The target was a glycosyl transferase family 28 C-terminal domain-containing protein from Streptophytina.

Target sequence: MGHGGKVFVTVGTTLFDALITAVDTQECKAALARQGYSSLVLQIGRGSYLPSKDDVGGLLKVDFFTFSPDLKEHLSSADLVISHAGSGSIFETLRMGKPLIVVVNEALMDNHQAELAEELAAQKYLLYASPGTLLKTITKMDLDSLVPYKPSNPAALVKSLNSFLGFHDD

Starting minibinder sequence: MSSLEEQVRRQRAELRAALRRFEQVQRRVNADPGADREELQREEDREVARLFSARRRYRELRRALAALRRAQ

Folding the sequences together gives this model.
Amino acid sequence: MGHGGKVFVTVGTTLFDALITAVDTQECKAALARQGYSSLVLQIGRGSYLPSKDDVGGLLKVDFFTFSPDLKEHLSSADLVISHAGSGSIFETLRMGKPLIVVVNEALMDNHQAELAEELAAQKYLLYASPGTLLKTITKMDLDSLVPYKPSNPAALVKSLNSFLGFHDD
Amino acid sequence: MSSLEEQVRRQRAELRAALRRFEQVQRRVNADPGADREELQREEDREVARLFSARRRYRELRRALAALRRAQ
């Protein structure tokens, strides 16, 4: 029995039951417990699926809520965050230095969130998954390989892109 | 062939516009460190997200064009 790590799952204020149901499987909860986590808290947002509070034989305490004024406390106390692909959620989590798995809702018509998540995963700031690949991602993850996201990274990116694009050579 | 080249040119222009918008936000952040940091941070997050997405689309189009030219 580990000293306890907290997994925070969030869909923000959106409806993304596919993520919640993927986490709520016995297999996914058992994988989290095997990784040493002892607490799982899910923000289900506007979703209608209510997670089971089954606790994997006492190894994983499960709680959930729809909305909370204490979202920042949930993020800051987490040892792993599993999040929908909202840019605000992604960058707030990364700024806190939390390991992050972003789960993309492939059914959405707006692909800009998937593009962001894929690019950040390519830079190794986070892990990218879908509801169908989440269990495999959790089982095989190497969180120590993730690169910290620094607040100054956007300024460095802008310098790099201006040079690459030849902005002043128009 | 010209269609893909046009897409690359158009996406380059979109990426350039996204860079300009981000730079505008960055100037506001740097000019007023006492401003409402939470609101400015949210604006910055949105523009960074748009910038990463535009960069990815541009790179993918550039790769597609390069692959097409090698096949010829």

All structures and binding outcomes here were computed, and none came from measurement.

## Variant 1: E23H, F52M, Y58K

Predicted binding was weaker with E23H, F52M and Y58K than for the starting design. Binder E23 had hydrogen-bonded to target N162, F52 had rested against target L116, E119, L120 and L157, and Y58 had touched target L165. The variant could not be placed reliably, and no single substitution could be blamed.

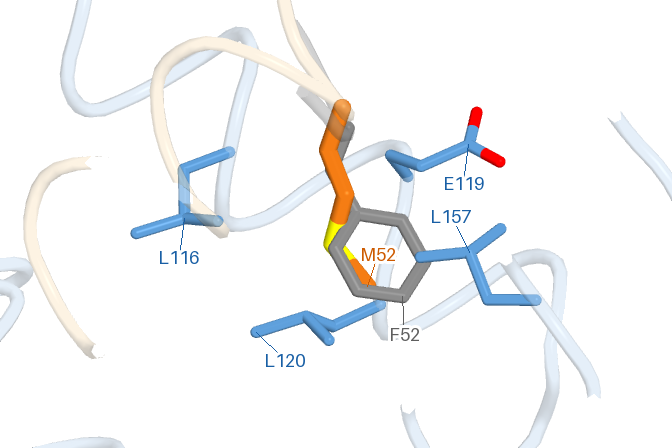
F52M near target L116, E119, L120 and L157, with the old side chain gray, the new one orange and target residues blue. The close-ups each come from a single predicted structure, whose polar contacts are dashed; a bond that most other predictions lack is treated as absent in the text.

## Variant 2: S53V

S53V made predicted binding much stronger. In binder helix 2, serine's hydrogen bond to the target H112 backbone gave way to valine packing against target E115 and L116, suggesting that this spot preferred a nonpolar group. Binder F52 traded target L116 for F91, while binder Q26 and R56 reached target P154 and E119, respectively. This variant became the parent sequence.

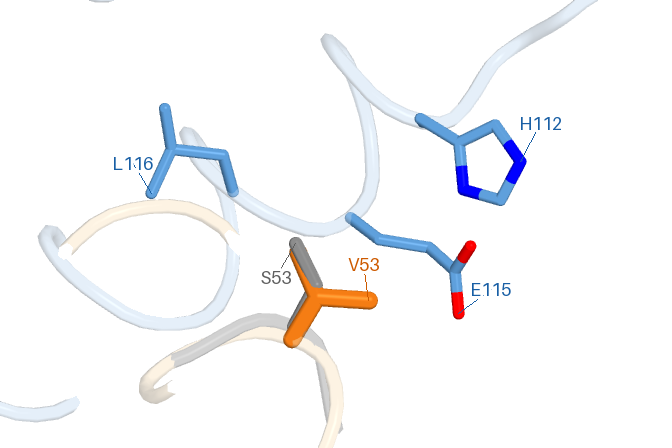
S53V with target H112, E115 and L116.

## Variant 3: R12P, Q26M, E44D

Together, R12P, Q26M and E44D were predicted to be severely damaging. Binder position 12 lost a hydrogen bond to the target L165 backbone and contact with target F167. M26 still met target P154, which E44 had only grazed. Proline may also have distorted helix 1, but its effect was not isolated.

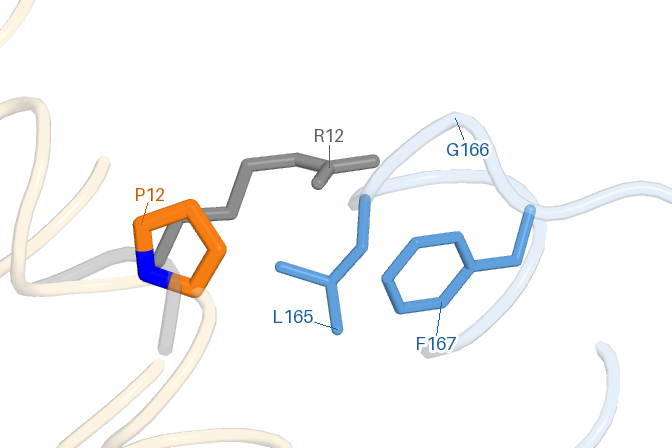
R12P with target L165, G166 and F167.

## Variant 4: V53G

V53G was inferior to the parent sequence by the score. Packing against target E115 and L116 disappeared and the binder shifted, losing the bond from its R12 to target L165 while forming some contacts elsewhere. The valine side chain had probably helped seat the helix.

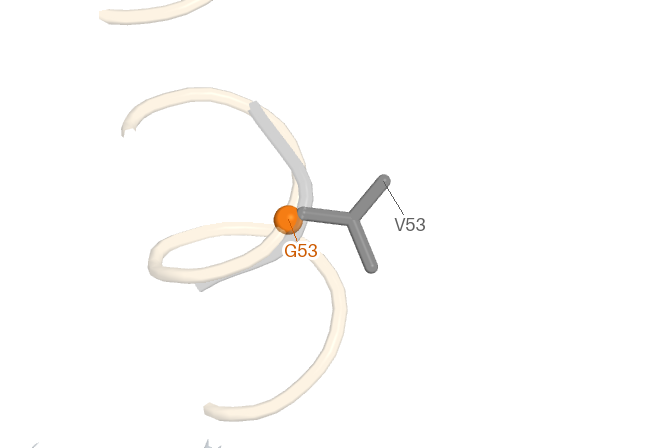
V53G, with the earlier binder superimposed on the new pose.

## Variant 5: V53T

Predicted binding fell sharply with V53T. Threonine touched target E115 and L116 just as valine had, so the contacts did not explain the drop. Because the two are shaped alike, the cost may have come from partly burying a hydroxyl in place of a methyl.

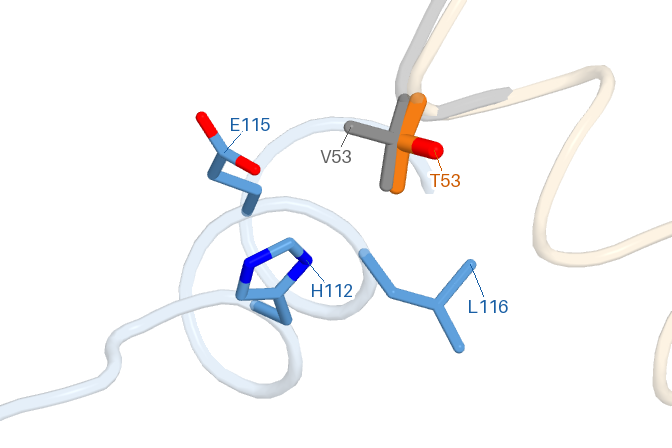
V53T beside target H112, E115 and L116.

## Variant 6: F22Y

F22Y was predicted to be tolerated, with no clear gain, and was not kept. The ring on binder helix 1 stayed against target V158 and exchanged target P154 for L157. Either aromatic residue seemed to suit this nonpolar patch.

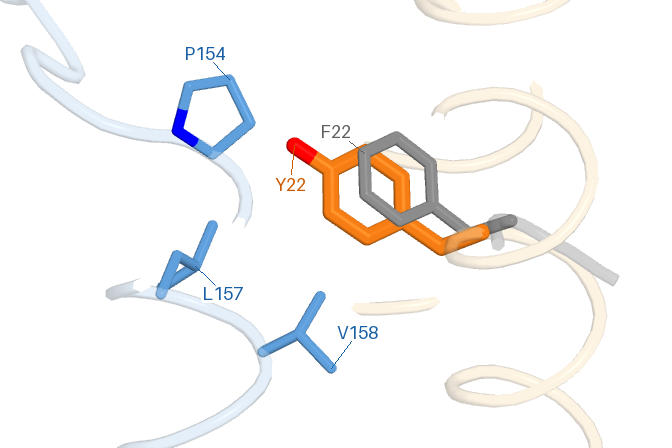
F22Y with target P154, L157 and V158.

## Variant 7: Q41Y

By the score, Q41Y was far inferior. Glutamine had lain against target R95, whereas tyrosine only brushed it. A rigid ring may have fitted poorly where a slender, flexible side chain could settle.

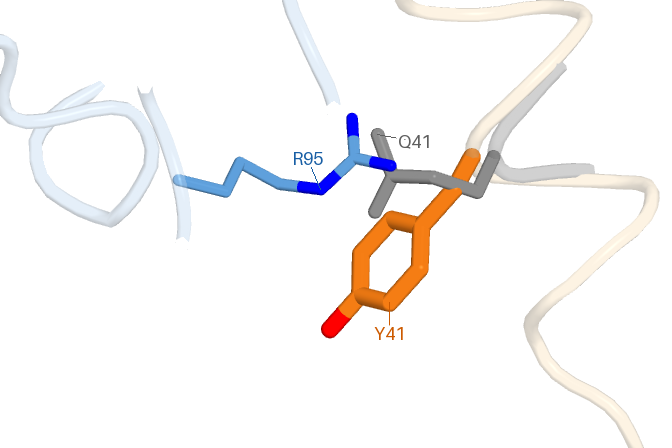
Q41Y beside target R95.

## Variant 8: R55K

R55K left predicted binding about level, and the parent sequence stood. Lysine preserved packing against target L161 and F164 but lost the salt bridge to target E119, so that bridge appeared dispensable.

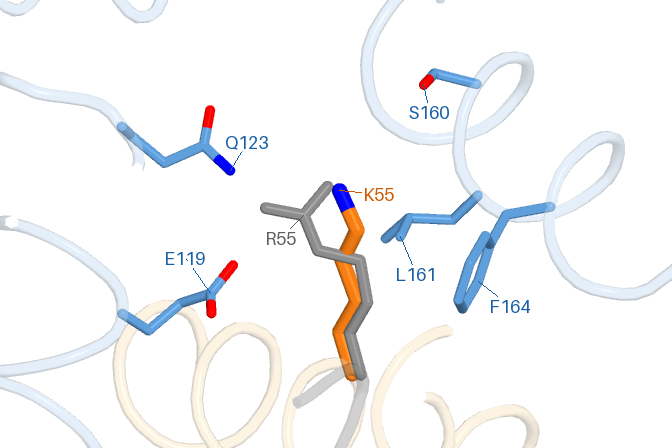
R55K with target E119, Q123, S160, L161 and F164.

## Variant 9: A49K

A49K was predicted to be highly damaging. Lysine still touched target L116, as alanine had, but binder F52 lost contact with target F91. A long, charged side chain probably crowded this largely hydrophobic part of the interface.

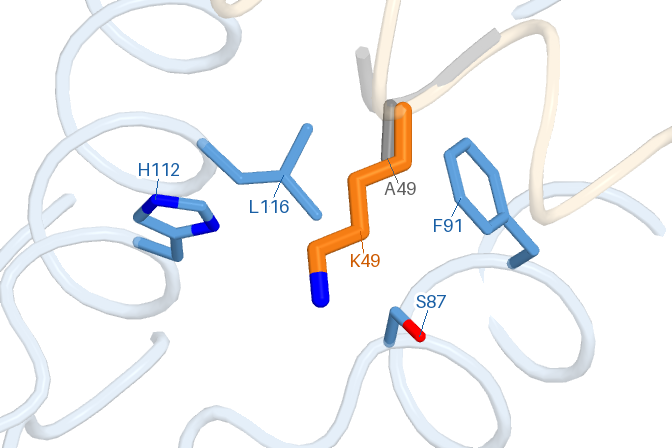
A49K among target S87, F91, H112 and L116.

## Variant 10: R50N

R50N was predicted to be advantageous. Arginine had made no consistent target contact, while asparagine hydrogen-bonded to target H112. That histidine also gained packing from binder V53 and lost its bond to binder R57. The short amide seemed better placed to engage it, and R50N joined S53V in the parent sequence.

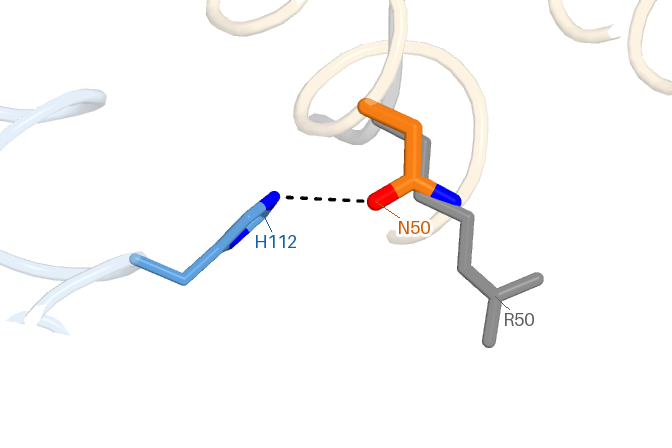
R50N beside target H112.

## Variant 11: R46D, R56V, R59K

Combining R46D, R56V and R59K gave much weaker predicted binding. Binder D46 gained a hydrogen bond to target S87, but positions 56 and 59 lost their salt bridges to target E118 and E119, respectively, and V56 touched only E119. Removing positive charge opposite this acidic stretch was a plausible cause, though the substitutions were not tried singly.

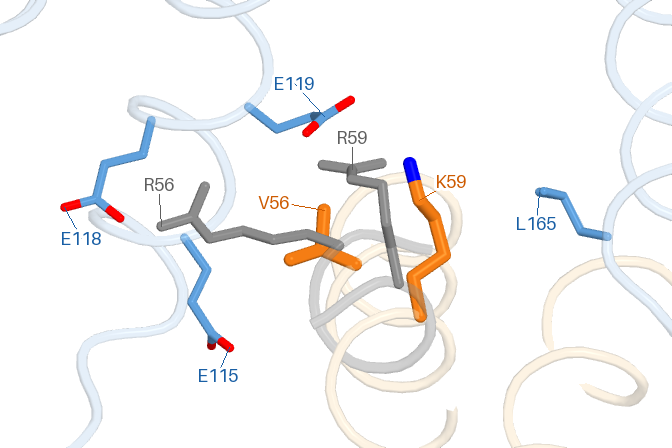
R56V and R59K with target E115, E118, E119 and L165.

## Variant 12: R16I, V48L, R55N

The variant carrying R16I, V48L and R55N was superior by the score. Binder I16 maintained contact with target F167, and L48 kept target F91 while exchanging L157 for P154. N55 gave up the bridge to target E119 and most of its packing. Elsewhere, binder R20 and E23 gained hydrogen bonds to target N162, and binder L51 met target L157. A closer hydrophobic fit may have outweighed the losses, but credit could not be assigned individually. All three entered the parent sequence.

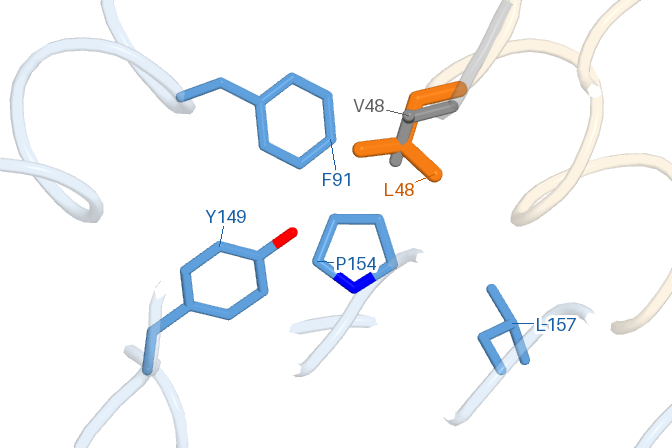
V48L with target F91, Y149, P154 and L157.

## Variant 13: A49W, V53K, Y58V

Predicted binding was far weaker with A49W, V53K and Y58V. Previously, binder A49 had touched target L116, V53 had covered target H112, E115 and L116, and Y58 had met target F164. No dependable arrangement emerged for the variant. Bulk at 49 and charge at 53 were plausible suspects, given the earlier single substitutions.

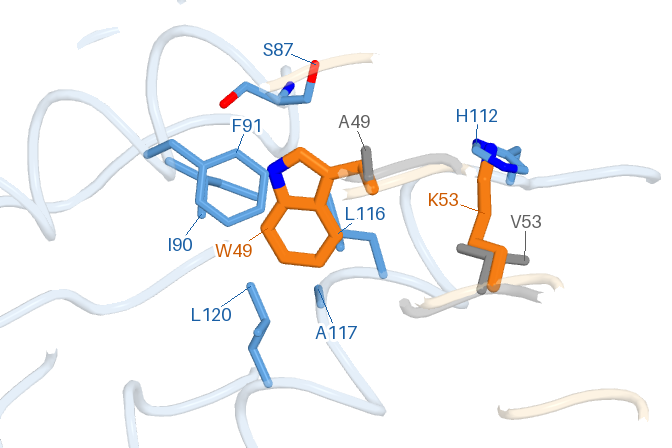
A49W and V53K overlaid on the parent's pose, with target S87, I90, F91, H112, L116, A117 and L120.

## Variant 14: I16T

I16T weakened predicted binding. Threonine did not sustain isoleucine's contact with target F167, and binder L19, R20 and L51 lost their respective contacts with target L161, N162 and L157. Since arginine had also reached F167, side-chain reach and nonpolar surface probably mattered here.

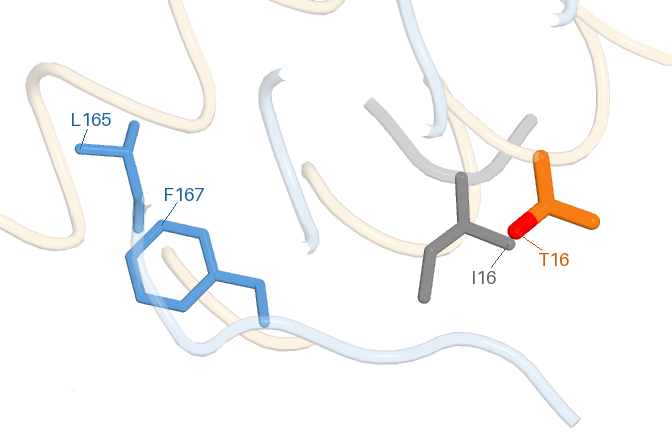
I16T with target L165 and F167.

## Variant 15: D45Y

By the score, D45Y was about equal to the parent sequence, which was retained. Tyrosine stayed against target G88 and F91 and replaced the salt bridge to target R95 with hydrogen bonds to target R95 and E92. Binder Q41 lost its contact with R95. Gains and losses apparently balanced.

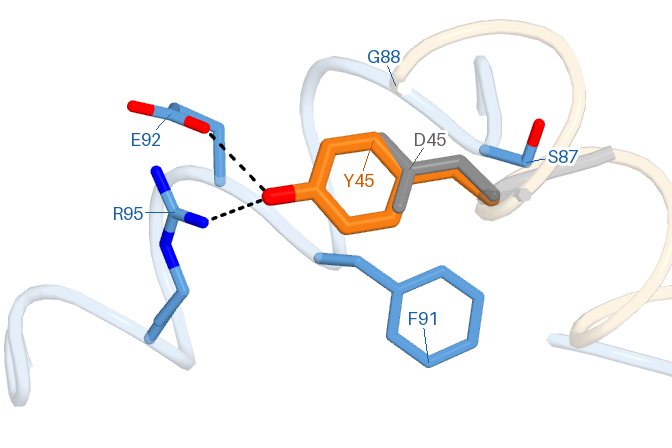
D45Y among target S87, G88, F91, E92 and R95.

## Variant 16: A49G

A49G made little difference to predicted binding and was not adopted. Glycine only skimmed target F91, H112 and L116, whereas alanine had packed against L116. Set beside A49K, this suggested that staying small mattered more than the contact itself.

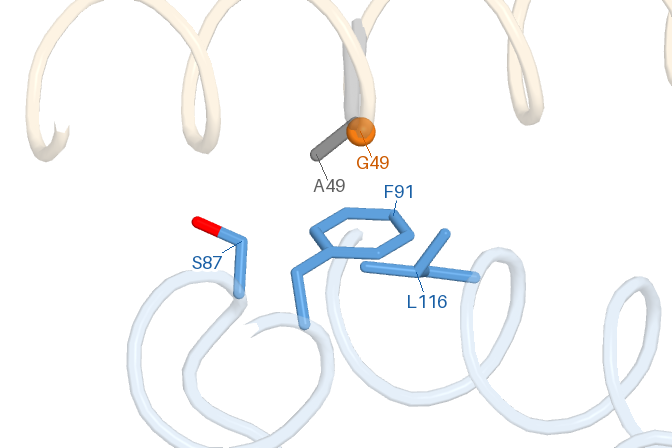
A49G with target S87, F91 and L116.

## Variant 17: Q41S, F52Y, R59K

Q41S, F52Y and R59K were predicted to be tolerated together, without enough change to replace the parent sequence. Binder S41 largely withdrew from target R95. Y52 kept phenylalanine's packing and added a hydrogen bond to target Y149, and K59 formed a salt bridge with target E119. These effects may have offset one another.

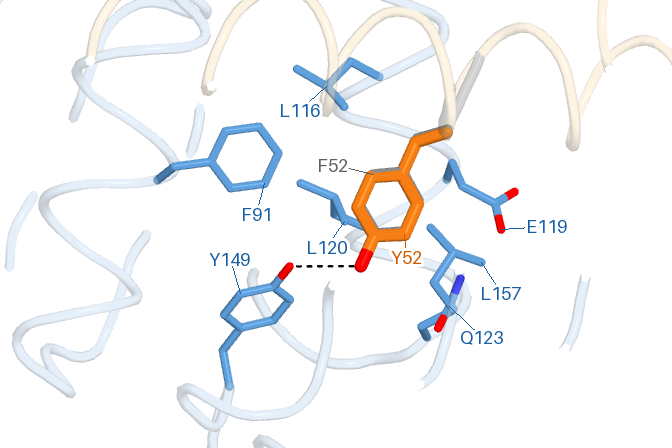
F52Y among target F91, L116, E119, L120, Q123, Y149 and L157.

## Variant 18: V53E

V53E was predicted to be very damaging. Valine had nestled against target H112, E115 and L116, and with glutamate the binder's placement became uncertain. Repulsion from target E115 and a charge beside L116 were likely reasons.

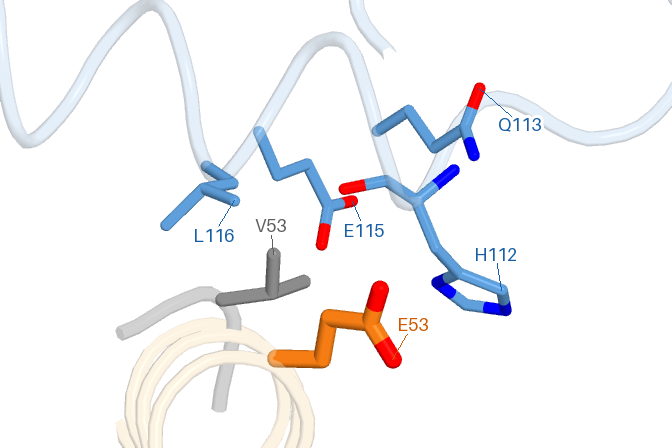
V53E with target H112, Q113, E115 and L116.

## Final design

The best design was variant 12, which carried R16I, V48L, R50N, S53V and R55N. It was far superior to the start by the score, and its interface was predicted with confidence.

Final sequence: MSSLEEQVRRQRAELIAALRRFEQVQRRVNADPGADREELQREEDRELANLFVANRRYRELRRALAALRRAQ

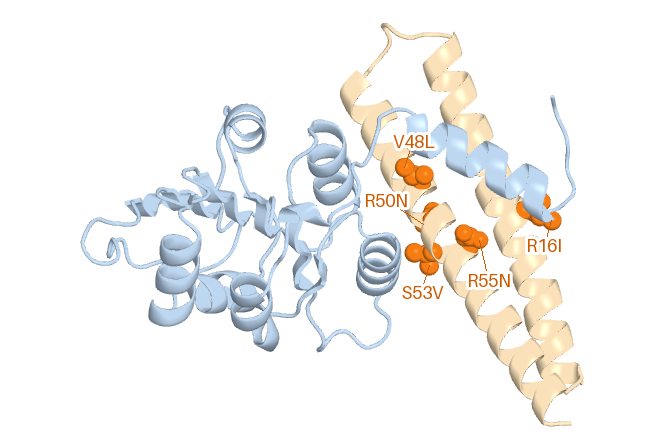
The final complex, with the target pale blue, the binder pale orange and side chains that differ from the start as orange spheres.

The predictions favored a hydrophobic center on binder helix 2: leucine at 48 and an aromatic ring at 52 against target F91 and its neighbors, a small residue at 49, and valine at 53 against target H112, E115 and L116. Valine outperformed serine, glycine, threonine and glutamate there. On helix 1, they favored isoleucine over threonine at 16, facing target F167, while binder L19 and an aromatic residue at 22 covered the patch around target V158.

Around that center, the favored design placed polar partners: binder N50 for target H112, R20 and E23 for target N162, Q41 and D45 for target R95, and R56 and R57 for the acidic target stretch of E115, E118 and E119. Extra hydrogen bonds did not always improve predicted binding. The predictions argued against polar or charged residues at 53, lysine at 49 and tyrosine at 41. Less certainly, because they came in combinations, they also disfavored proline at 12, tryptophan at 49 and the loss of arginine at 56.